Side-chain substitutions in an antibody Fv against Hfq

The target is the RNA-binding protein Hfq: MSNKGQLLQDPFLNALRKEHVPVSIYLVNGIKLQGNIESFDQYVVLLRNTVTQMVYKHAISTVVPARPVNFHPDAEASS

The starting Fv, numbered sequentially along each chain: VH: QITLKESGPTLVKPTQTLTLTCTFSGFSVSEPGVMVSWIRQPPGKALEWLAIITWNDLKLNNPSLKSRLTVTKDTSKNQVVLTMTNMDPVDTATYYCARMEQPFLAAYWGQGTLVTVSS VL: DIQMTQSPSSLSTSVGDRVTITCRASQGIGNKLAWYQQKPGKAPKLLIYEASKLQSGVASRFSGSGSGTDFTFTISSLQPEDVATYFCQQHLITPVTFGQGTKLEIK

Predicted complex (target, then binder):
């Protein structure tokens, strides 16, 4: 639910951004976007591919990294 | 009362750079979650989204206009500024600024300013 | 990009008639579809968002329906002040895209 999505979106997103991990972002209606996380804030994510798109966090159902990432929720909060 | 107002030149020569300013009342451009877009409409034609800038300075331009666009924010004046380089007669349009909600819904619009590009 | 296609491009009807305008998205957008009214020389005015939700202060004769790719805008009983151009817009993802508009006139 939203708490799991919040955890995955903030410190998880920061790890993906820092490590340049390619991701697939699935929207709530099944649209799949692919790219690298360029930046984000508490409302939106910038996803870089051949063009950059701004994606509303509430429209995201799942973020799937191309490879595993390690992140620590407490450590990521300082960034 | 939320209001937006565009200001800038109404006539620009080809190749010149256009600078437009949007001034806000009733909200601060720095309030968390605030997003502002520039949108244009050539006479008798469809609306075209140009760019968006957020309260914490995330920004994105319409890729069809490549690097011609720069959007910046002046929090102290409660303004957003659009700069568009290498103007051409096809860029003649009414230019609007709009406050976006959810976050790509153009909920509040300025009155618009017609910019004519001709020699 | 998600292209928005409106039908018809223009429409002429009588006061009191029911008006229907359609909008098709090139990809599924869920319910993230808005409708705007634009009178000559004025900025667009938001009427409906999320396909069917009426913006505050908008008359109840305006309504919208649909999801996915096919959307409908309805005026239940046309009034003289409804003469305008109507646009749809997807509000799901950037680039933000608009329909080409439907010009509504009273015959």
């Amino acid at each position: 639910m939203s708490n799991k999505g919040q955890l995955l979106q903030d410190p998880f997103l920061n790890a993906l951004r820092k490590e340049h991990v390619p991701v697939s972002i699935y929207l709530v209606n099944g649209i799949k976007l692919q790219g690298n996380i360029e930046s984000f804030d508490q409302y939106v994510v910038l996803l870089r591919n051949t063009v950059t798109q701004m994606v509303y966090k509430h429209a995201i159902s799942t973020v799937v990294p191309a490879r595993p990432v390690n992140f620590h929720p407490d450590a990521e909060a300082s960034s | 009362q939320i209001t937006l107002k565009e200001s800038g030149p109404t006539l620009v020569k080809p190749t010149q750079t256009l600078t437009l300013t949007c001034t806000f009342s009733g909200f601060s451009v720095s309030e968390p979650g605030v997003m502002v877009s520039w949108i244009r409409q050539p006479p008798g034609k469809a609306l075209e989204w140009l760019a968006i800038i957020t309260w914490n300075d995330l920004k994105l331009n319409n890729p069809s206009l490549k690097s011609r666009l720069t959007v910046t924010k002046d929090t102290s004046k409660n303004q957003v500024v659009l700069t568009m380089t290498n103007m051409d007669p096809v860029d003649t349009a009414t230019y609007y600024c709009a406050r976006m909600e959810q976050p790509f819904l153009a909920a509040y619009w300025g009155q618009g300013t017609l910019v004519t590009v001709s020699s | 990009d998600i292209q928005m296609t409106q039908s018809p491009s223009s429409l002429s009807t009588s006061v009191g008639d029911r008006v229907t305008i359609t909008c098709r998205a090139s990809q599924g957008i869920g319910n993230k579809l808005a409708w705007y009214q634009q009178k000559p020389g004025k900025a667009p005015k938001l009427l409906i968002y999320e396909a069917s939700k009426l913006q505050s202060g908008v008359a109840s004769r305006f309504s919208g329906s649909g999801s996915g790719t096919d959307f409908t805008f309805t005026i239940s009983s046309l009034q003289p002040e409804d003469v305008a151009t109507y646009f749809c817009q997807q509000h799901l993802i950037t680039p933000v895209t608009f329909g080409q508009g439907t010009k509504l006139e009273i015959k």

Every structure and outcome here is a computational prediction, not a laboratory measurement.

VH L58, in CDR-H2, rests against Hfq F40 and D41. Should we prioritize VH L58D when choosing which binders to make?

Prediction: There is no particular reason to, as computed binding is about unchanged. The Fv adopts a different pose, in which the aspartate forms a salt bridge with Hfq K32. The tie therefore compares different arrangements and does not show that a charge suits the leucine's old site. The starting design remains the parent, the best design so far.

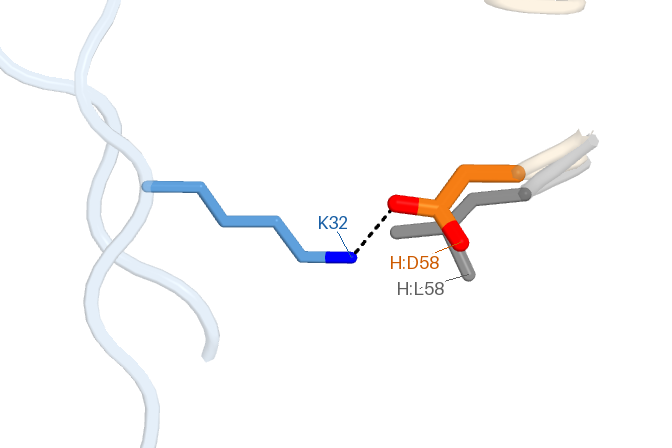
VH L58D near Hfq K32, with the old binder laid onto the new pose, the old side chain gray, the new one orange and target residues blue. These views use one predicted model apiece and draw its polar contacts as dashes; the discussion ignores those that don't recur across predictions.

In CDR-L3, VL L92 touches Hfq L27, while VL T94 hydrogen-bonds with Hfq Q53 and M54 and lies against the latter. Is a mutant with VL L92Y and T94I expected to bind more strongly than the parent, or more weakly?

Prediction: Far more weakly. No reliable pose emerges, so contacts cannot explain the loss, and neither substitution can be blamed alone.

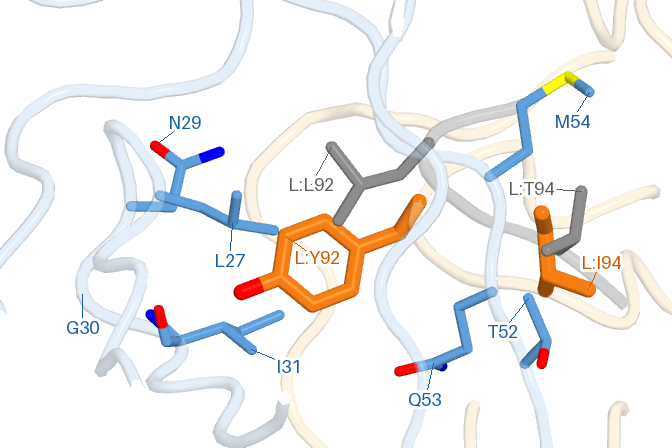
VL L92Y and T94I, overlaid on the parent's pose near Hfq L27, Q53 and M54.

Now take VL T94V by itself, replacing the threonine that bonds with Hfq Q53 and M54. Is this mutant predicted to be worse at binding than the parent?

Prediction: No, it is far better, and becomes the parent. The valine lies against Hfq M54, and their backbones share a hydrogen bond. Elsewhere, VH L58 gains contact with Hfq L46 and VH F104 with Hfq V44 and Y56, while VH L60 leaves Hfq M54. Valine keeps threonine's branched shape but has a methyl in place of the hydroxyl, which probably suits the nonpolar methionine without demanding more room.

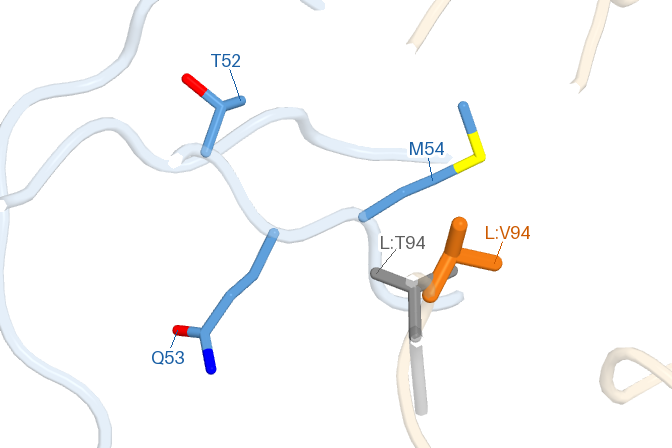
VL T94V beside Hfq T52, Q53 and M54.

VH Q102, in CDR-H3, leans on Hfq Y56. Would VH Q102P strengthen the modelled grip on the target?

Prediction: Yes, it strengthens binding, and the substitution is carried forward. Proline keeps the contact with Hfq Y56, and VH W55 picks up Hfq Q42. Since the partner at this position is unchanged, the benefit may come from proline's ring restricting the loop to a shape that fits against the tyrosine.

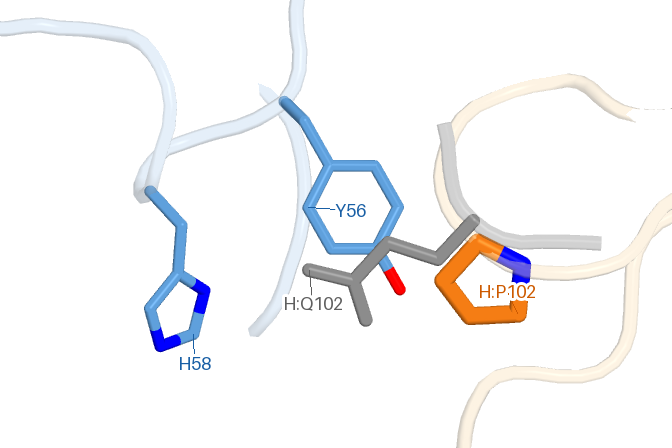
VH Q102P with Hfq Y56 and H58.

VL P95, in CDR-L3, only grazes Hfq T52. Is complex formation favored or disfavored by VL P95E?

Prediction: Strongly disfavored, and the mutant cannot be placed on Hfq with confidence. So faint a contact hardly explains the loss. The proline may hold the neighboring VL V94 in position, or a negative charge may be unwelcome here.

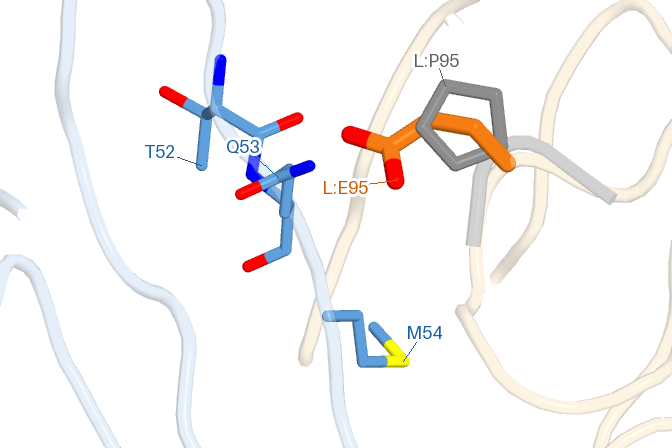
VL P95E, superimposed on the parent's pose beside Hfq T52, Q53 and M54.

VH M35, in CDR-H1, and VH P102 both touch Hfq Y56. Do VH M35F and P102N together give better predicted affinity than the parent has?

Prediction: No, much poorer affinity. The phenylalanine meets Hfq Y43, V44 and M54, while the asparagine finds no lasting partner. VH T54 gains Hfq M54, and VL I93 loses Hfq V55. Both substituted positions have let go of Hfq Y56, which plausibly outweighs the new packing, though their shares cannot be separated.

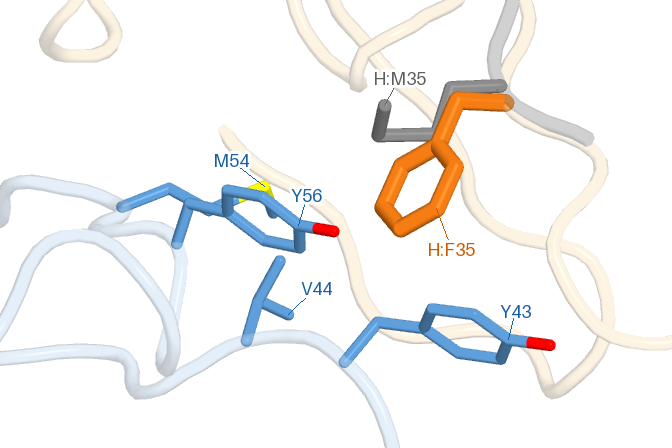
VH M35F among Hfq Y43, V44, M54 and Y56.

VH T54, in CDR-H2, just brushes Hfq D41 and M54. Should VH T54V move up our list of binders to make?

Prediction: No, move it down, because computed binding falls. The valine settles against Hfq M54, but VH W55 loses Hfq Q42. Perhaps the hydroxyl helps organize this loop near the acidic Hfq D41. The same exchange helps at VL 94, so its value depends on the surroundings.

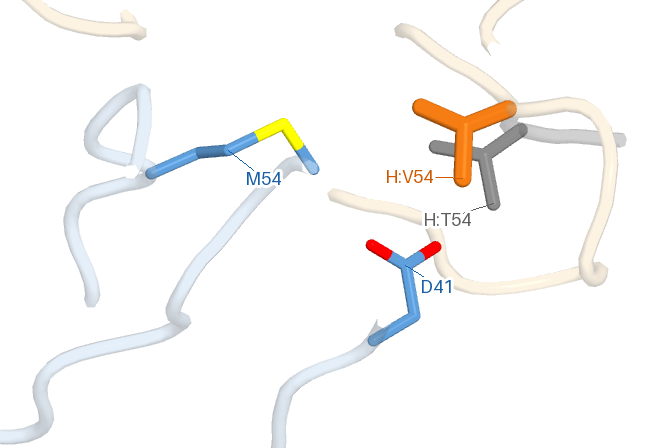
VH T54V with Hfq D41 and M54.

VL I93, in CDR-L3, sits against Hfq L27, L33, Q53 and V55. Which better describes the modelled VL I93L mutant, a stronger binder than the parent or a weaker one?

Prediction: Neither; it binds about equally, and the parent stays. Leucine retains only Hfq L33 and V55, while VH M35 gains Hfq V44 and VH W55 loses Hfq Q42. This largely hydrophobic patch seems to accept either aliphatic shape.

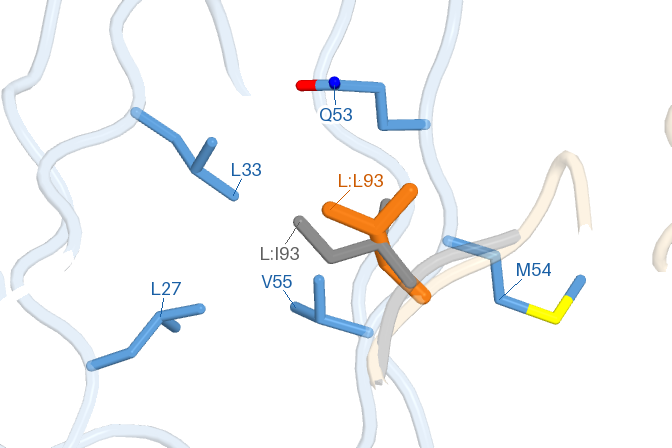
VL I93L among Hfq L27, L33, Q53, M54 and V55.

Return to VH M35 and its contact with Hfq Y56. Is the single mutant VH M35Y expected to bind worse than the parent?

Prediction: Yes, worse. The tyrosine hydrogen-bonds to Hfq D41 and touches Hfq V44, but gives up Hfq Y56. VH P32 also loses Hfq Y43, and VH W55 loses Hfq Q42. Like phenylalanine, this rigid ring probably fits less well than flexible methionine, and a new hydrogen bond need not repay the disturbance.

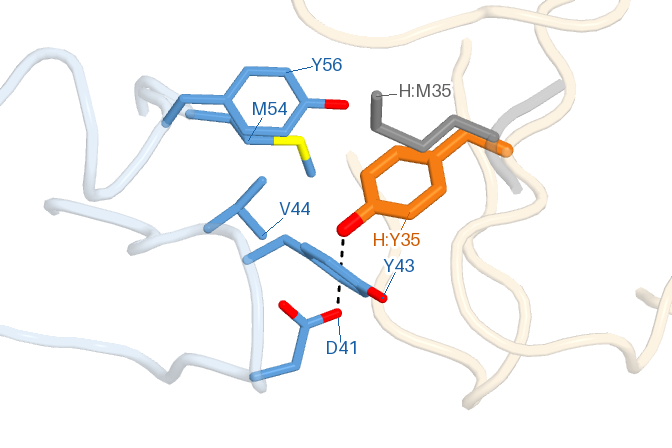
VH M35Y with Hfq D41, Y43, V44, M54 and Y56.

VL I93 covers Hfq L27, L33, Q53 and V55, and VL V94 pairs with Hfq M54. Would VL I93F combined with V94T tighten the predicted grip?

Prediction: No, the grip weakens greatly. Phenylalanine reaches only Hfq L27. Threonine keeps the backbone pairing and packing, and adds hydrogen bonds to Hfq Q53 and the Hfq M54 backbone. VH T54 gains Hfq M54, but VH F104 loses Hfq V44 and V55. Undoing the helpful valine likely costs something despite the added bonds, and the ring's own effect is not isolated.

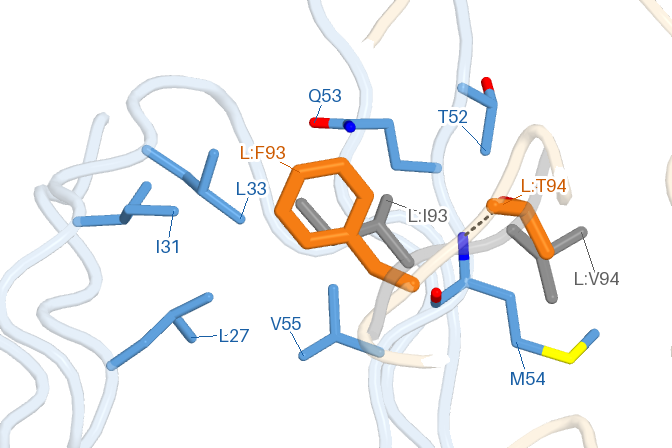
VL I93F and V94T facing Hfq L27, L33, Q53, M54 and V55.

VH G33, in CDR-H1, makes marginal contact with Hfq Y43, while VL V94 lies along Hfq M54. Do VH G33M and VL V94F favor or disfavor the complex?

Prediction: They disfavor it heavily, leaving no trustworthy pose to inspect. Both substitutions add considerable bulk, so crowding at either site is a reasonable guess.

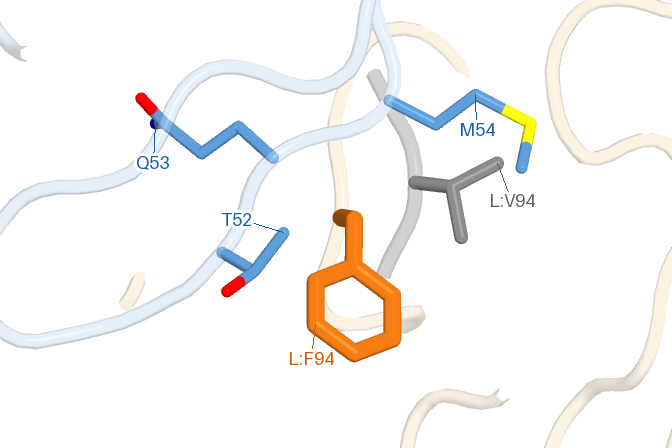
VL V94F, placed on the parent's pose near Hfq T52, Q53 and M54.

VH P102 rests on Hfq Y56, and VL V94 on Hfq M54. Does the pair VH P102K and VL V94L improve on the parent's computed affinity?

Prediction: No, affinity is far poorer. Both new residues keep those partners, the backbone hydrogen bond survives, and VH P32 loses Hfq Y43. These contacts do little to explain so large a drop. Lost loop rigidity, the added charge or leucine's greater size could each contribute.

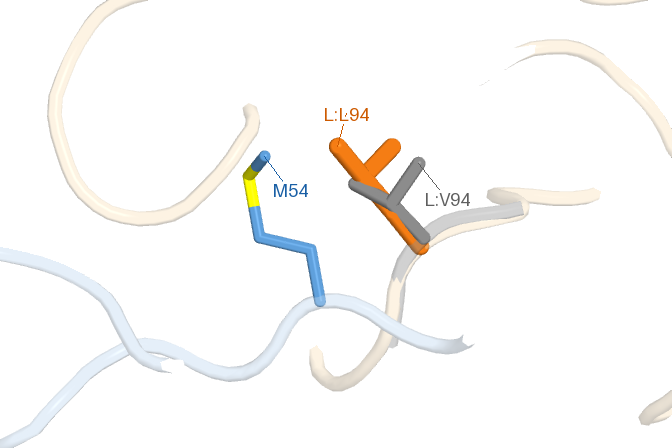
VL V94L beside Hfq M54.

In CDR-H2, VH N56 touches Hfq D41, and VH L60 touches Hfq T52 and Q53. Does a mutant with VH N56S and L60A deserve priority?

Prediction: Yes, expected binding rises, and this becomes the parent. Serine stays against Hfq D41 and now hydrogen-bonds to it, while alanine keeps only Hfq T52. VH M35 gains Hfq V44 and M54, and VH T54 takes over from VH I52 on Hfq M54, though VH F104 loses Hfq V44. The smaller side chains may let the loop seat more comfortably, but the credit belongs to the pair.

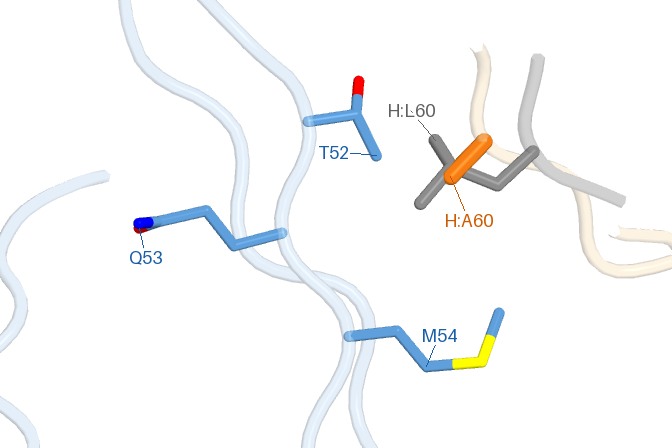
VH L60A with Hfq T52, Q53 and M54.

VH L58 now nestles against Hfq F40, D41 and L46. Should we expect VH L58Y to make a stronger binder or a weaker one?

Prediction: A much weaker one, whose position on Hfq is uncertain. Tyrosine may simply be too long and rigid for the space that leucine occupies.

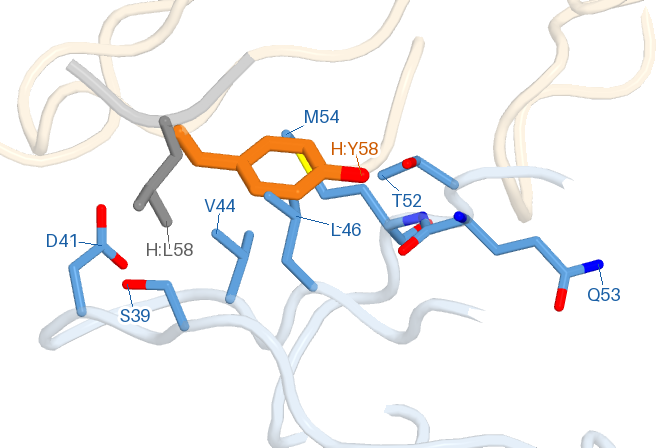
VH L58Y, overlaid on the parent's pose near Hfq S39, D41, V44 and L46.

VH A60 contacts Hfq T52, and VL P95 now rests on Hfq Q53. Is a mutant with VH A60H and VL P95E predicted to bind worse than the parent?

Prediction: Yes, far worse, with no dependable pose. VL P95E is very damaging alone in an earlier parent and may suffice here, so we learn little about the histidine.

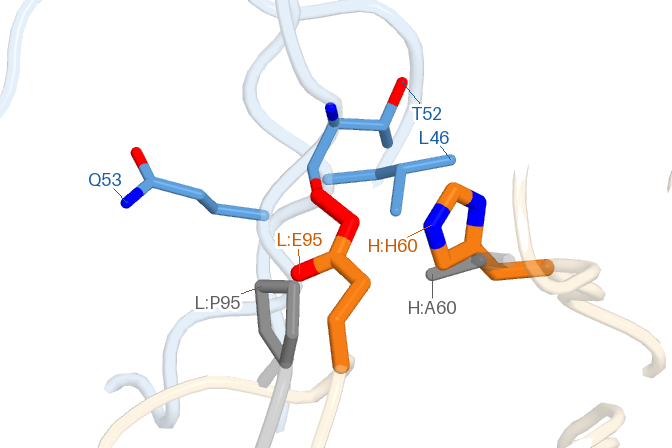
VH A60H and VL P95E with Hfq L46, T52 and Q53.

The best design overall carries VH N56S, L60A and Q102P with VL T94V. It is predicted to bind far better than the start, through a confidently modelled interface. Its sequence is: VH: QITLKESGPTLVKPTQTLTLTCTFSGFSVSEPGVMVSWIRQPPGKALEWLAIITWSDLKANNPSLKSRLTVTKDTSKNQVVLTMTNMDPVDTATYYCARMEPPFLAAYWGQGTLVTVSS VL: DIQMTQSPSSLSTSVGDRVTITCRASQGIGNKLAWYQQKPGKAPKLLIYEASKLQSGVASRFSGSGSGTDFTFTISSLQPEDVATYFCQQHLIVPVTFGQGTKLEIK

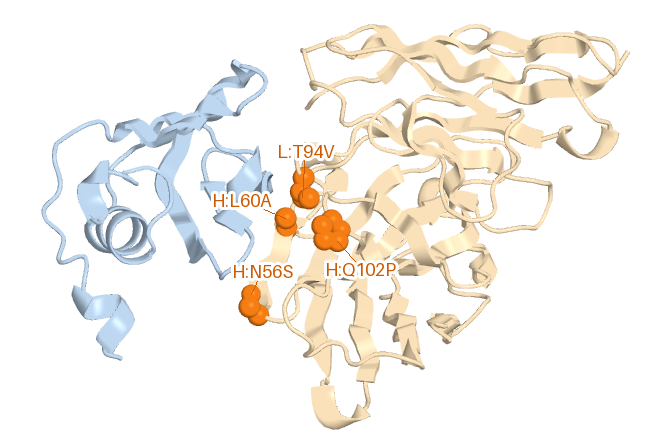
The whole final complex, with Hfq pale blue, the Fv pale orange and the side chains that differ from the start as orange spheres.

What, then, does Hfq want from a binder? The predictions favor closely fitted, mostly nonpolar packing around Hfq M54, V55 and Y56. The clearest preferences are valine at VL 94, paired backbone to backbone with Hfq M54, and proline at VH 102, against Hfq Y56. VH P103, VH F104 and a flexible methionine at VH 35 complete this core, while isoleucine or leucine at VL 93 covers Hfq L33 and V55. Around Hfq D41, they favor keeping VH T54, and a small hydrogen-bonding serine at VH 56 in combination with alanine at VH 60, with VH W55 and L58 supplying packing.

They argue against aromatic rings at VH 35, tyrosine at VH 58 and glutamate in place of VL P95. Residues larger than valine at VL 94 also look risky, although each appears only alongside another substitution. Throughout, an extra hydrogen bond or contact is no guarantee of better predicted binding, so judge each side chain by what happens across the whole interface.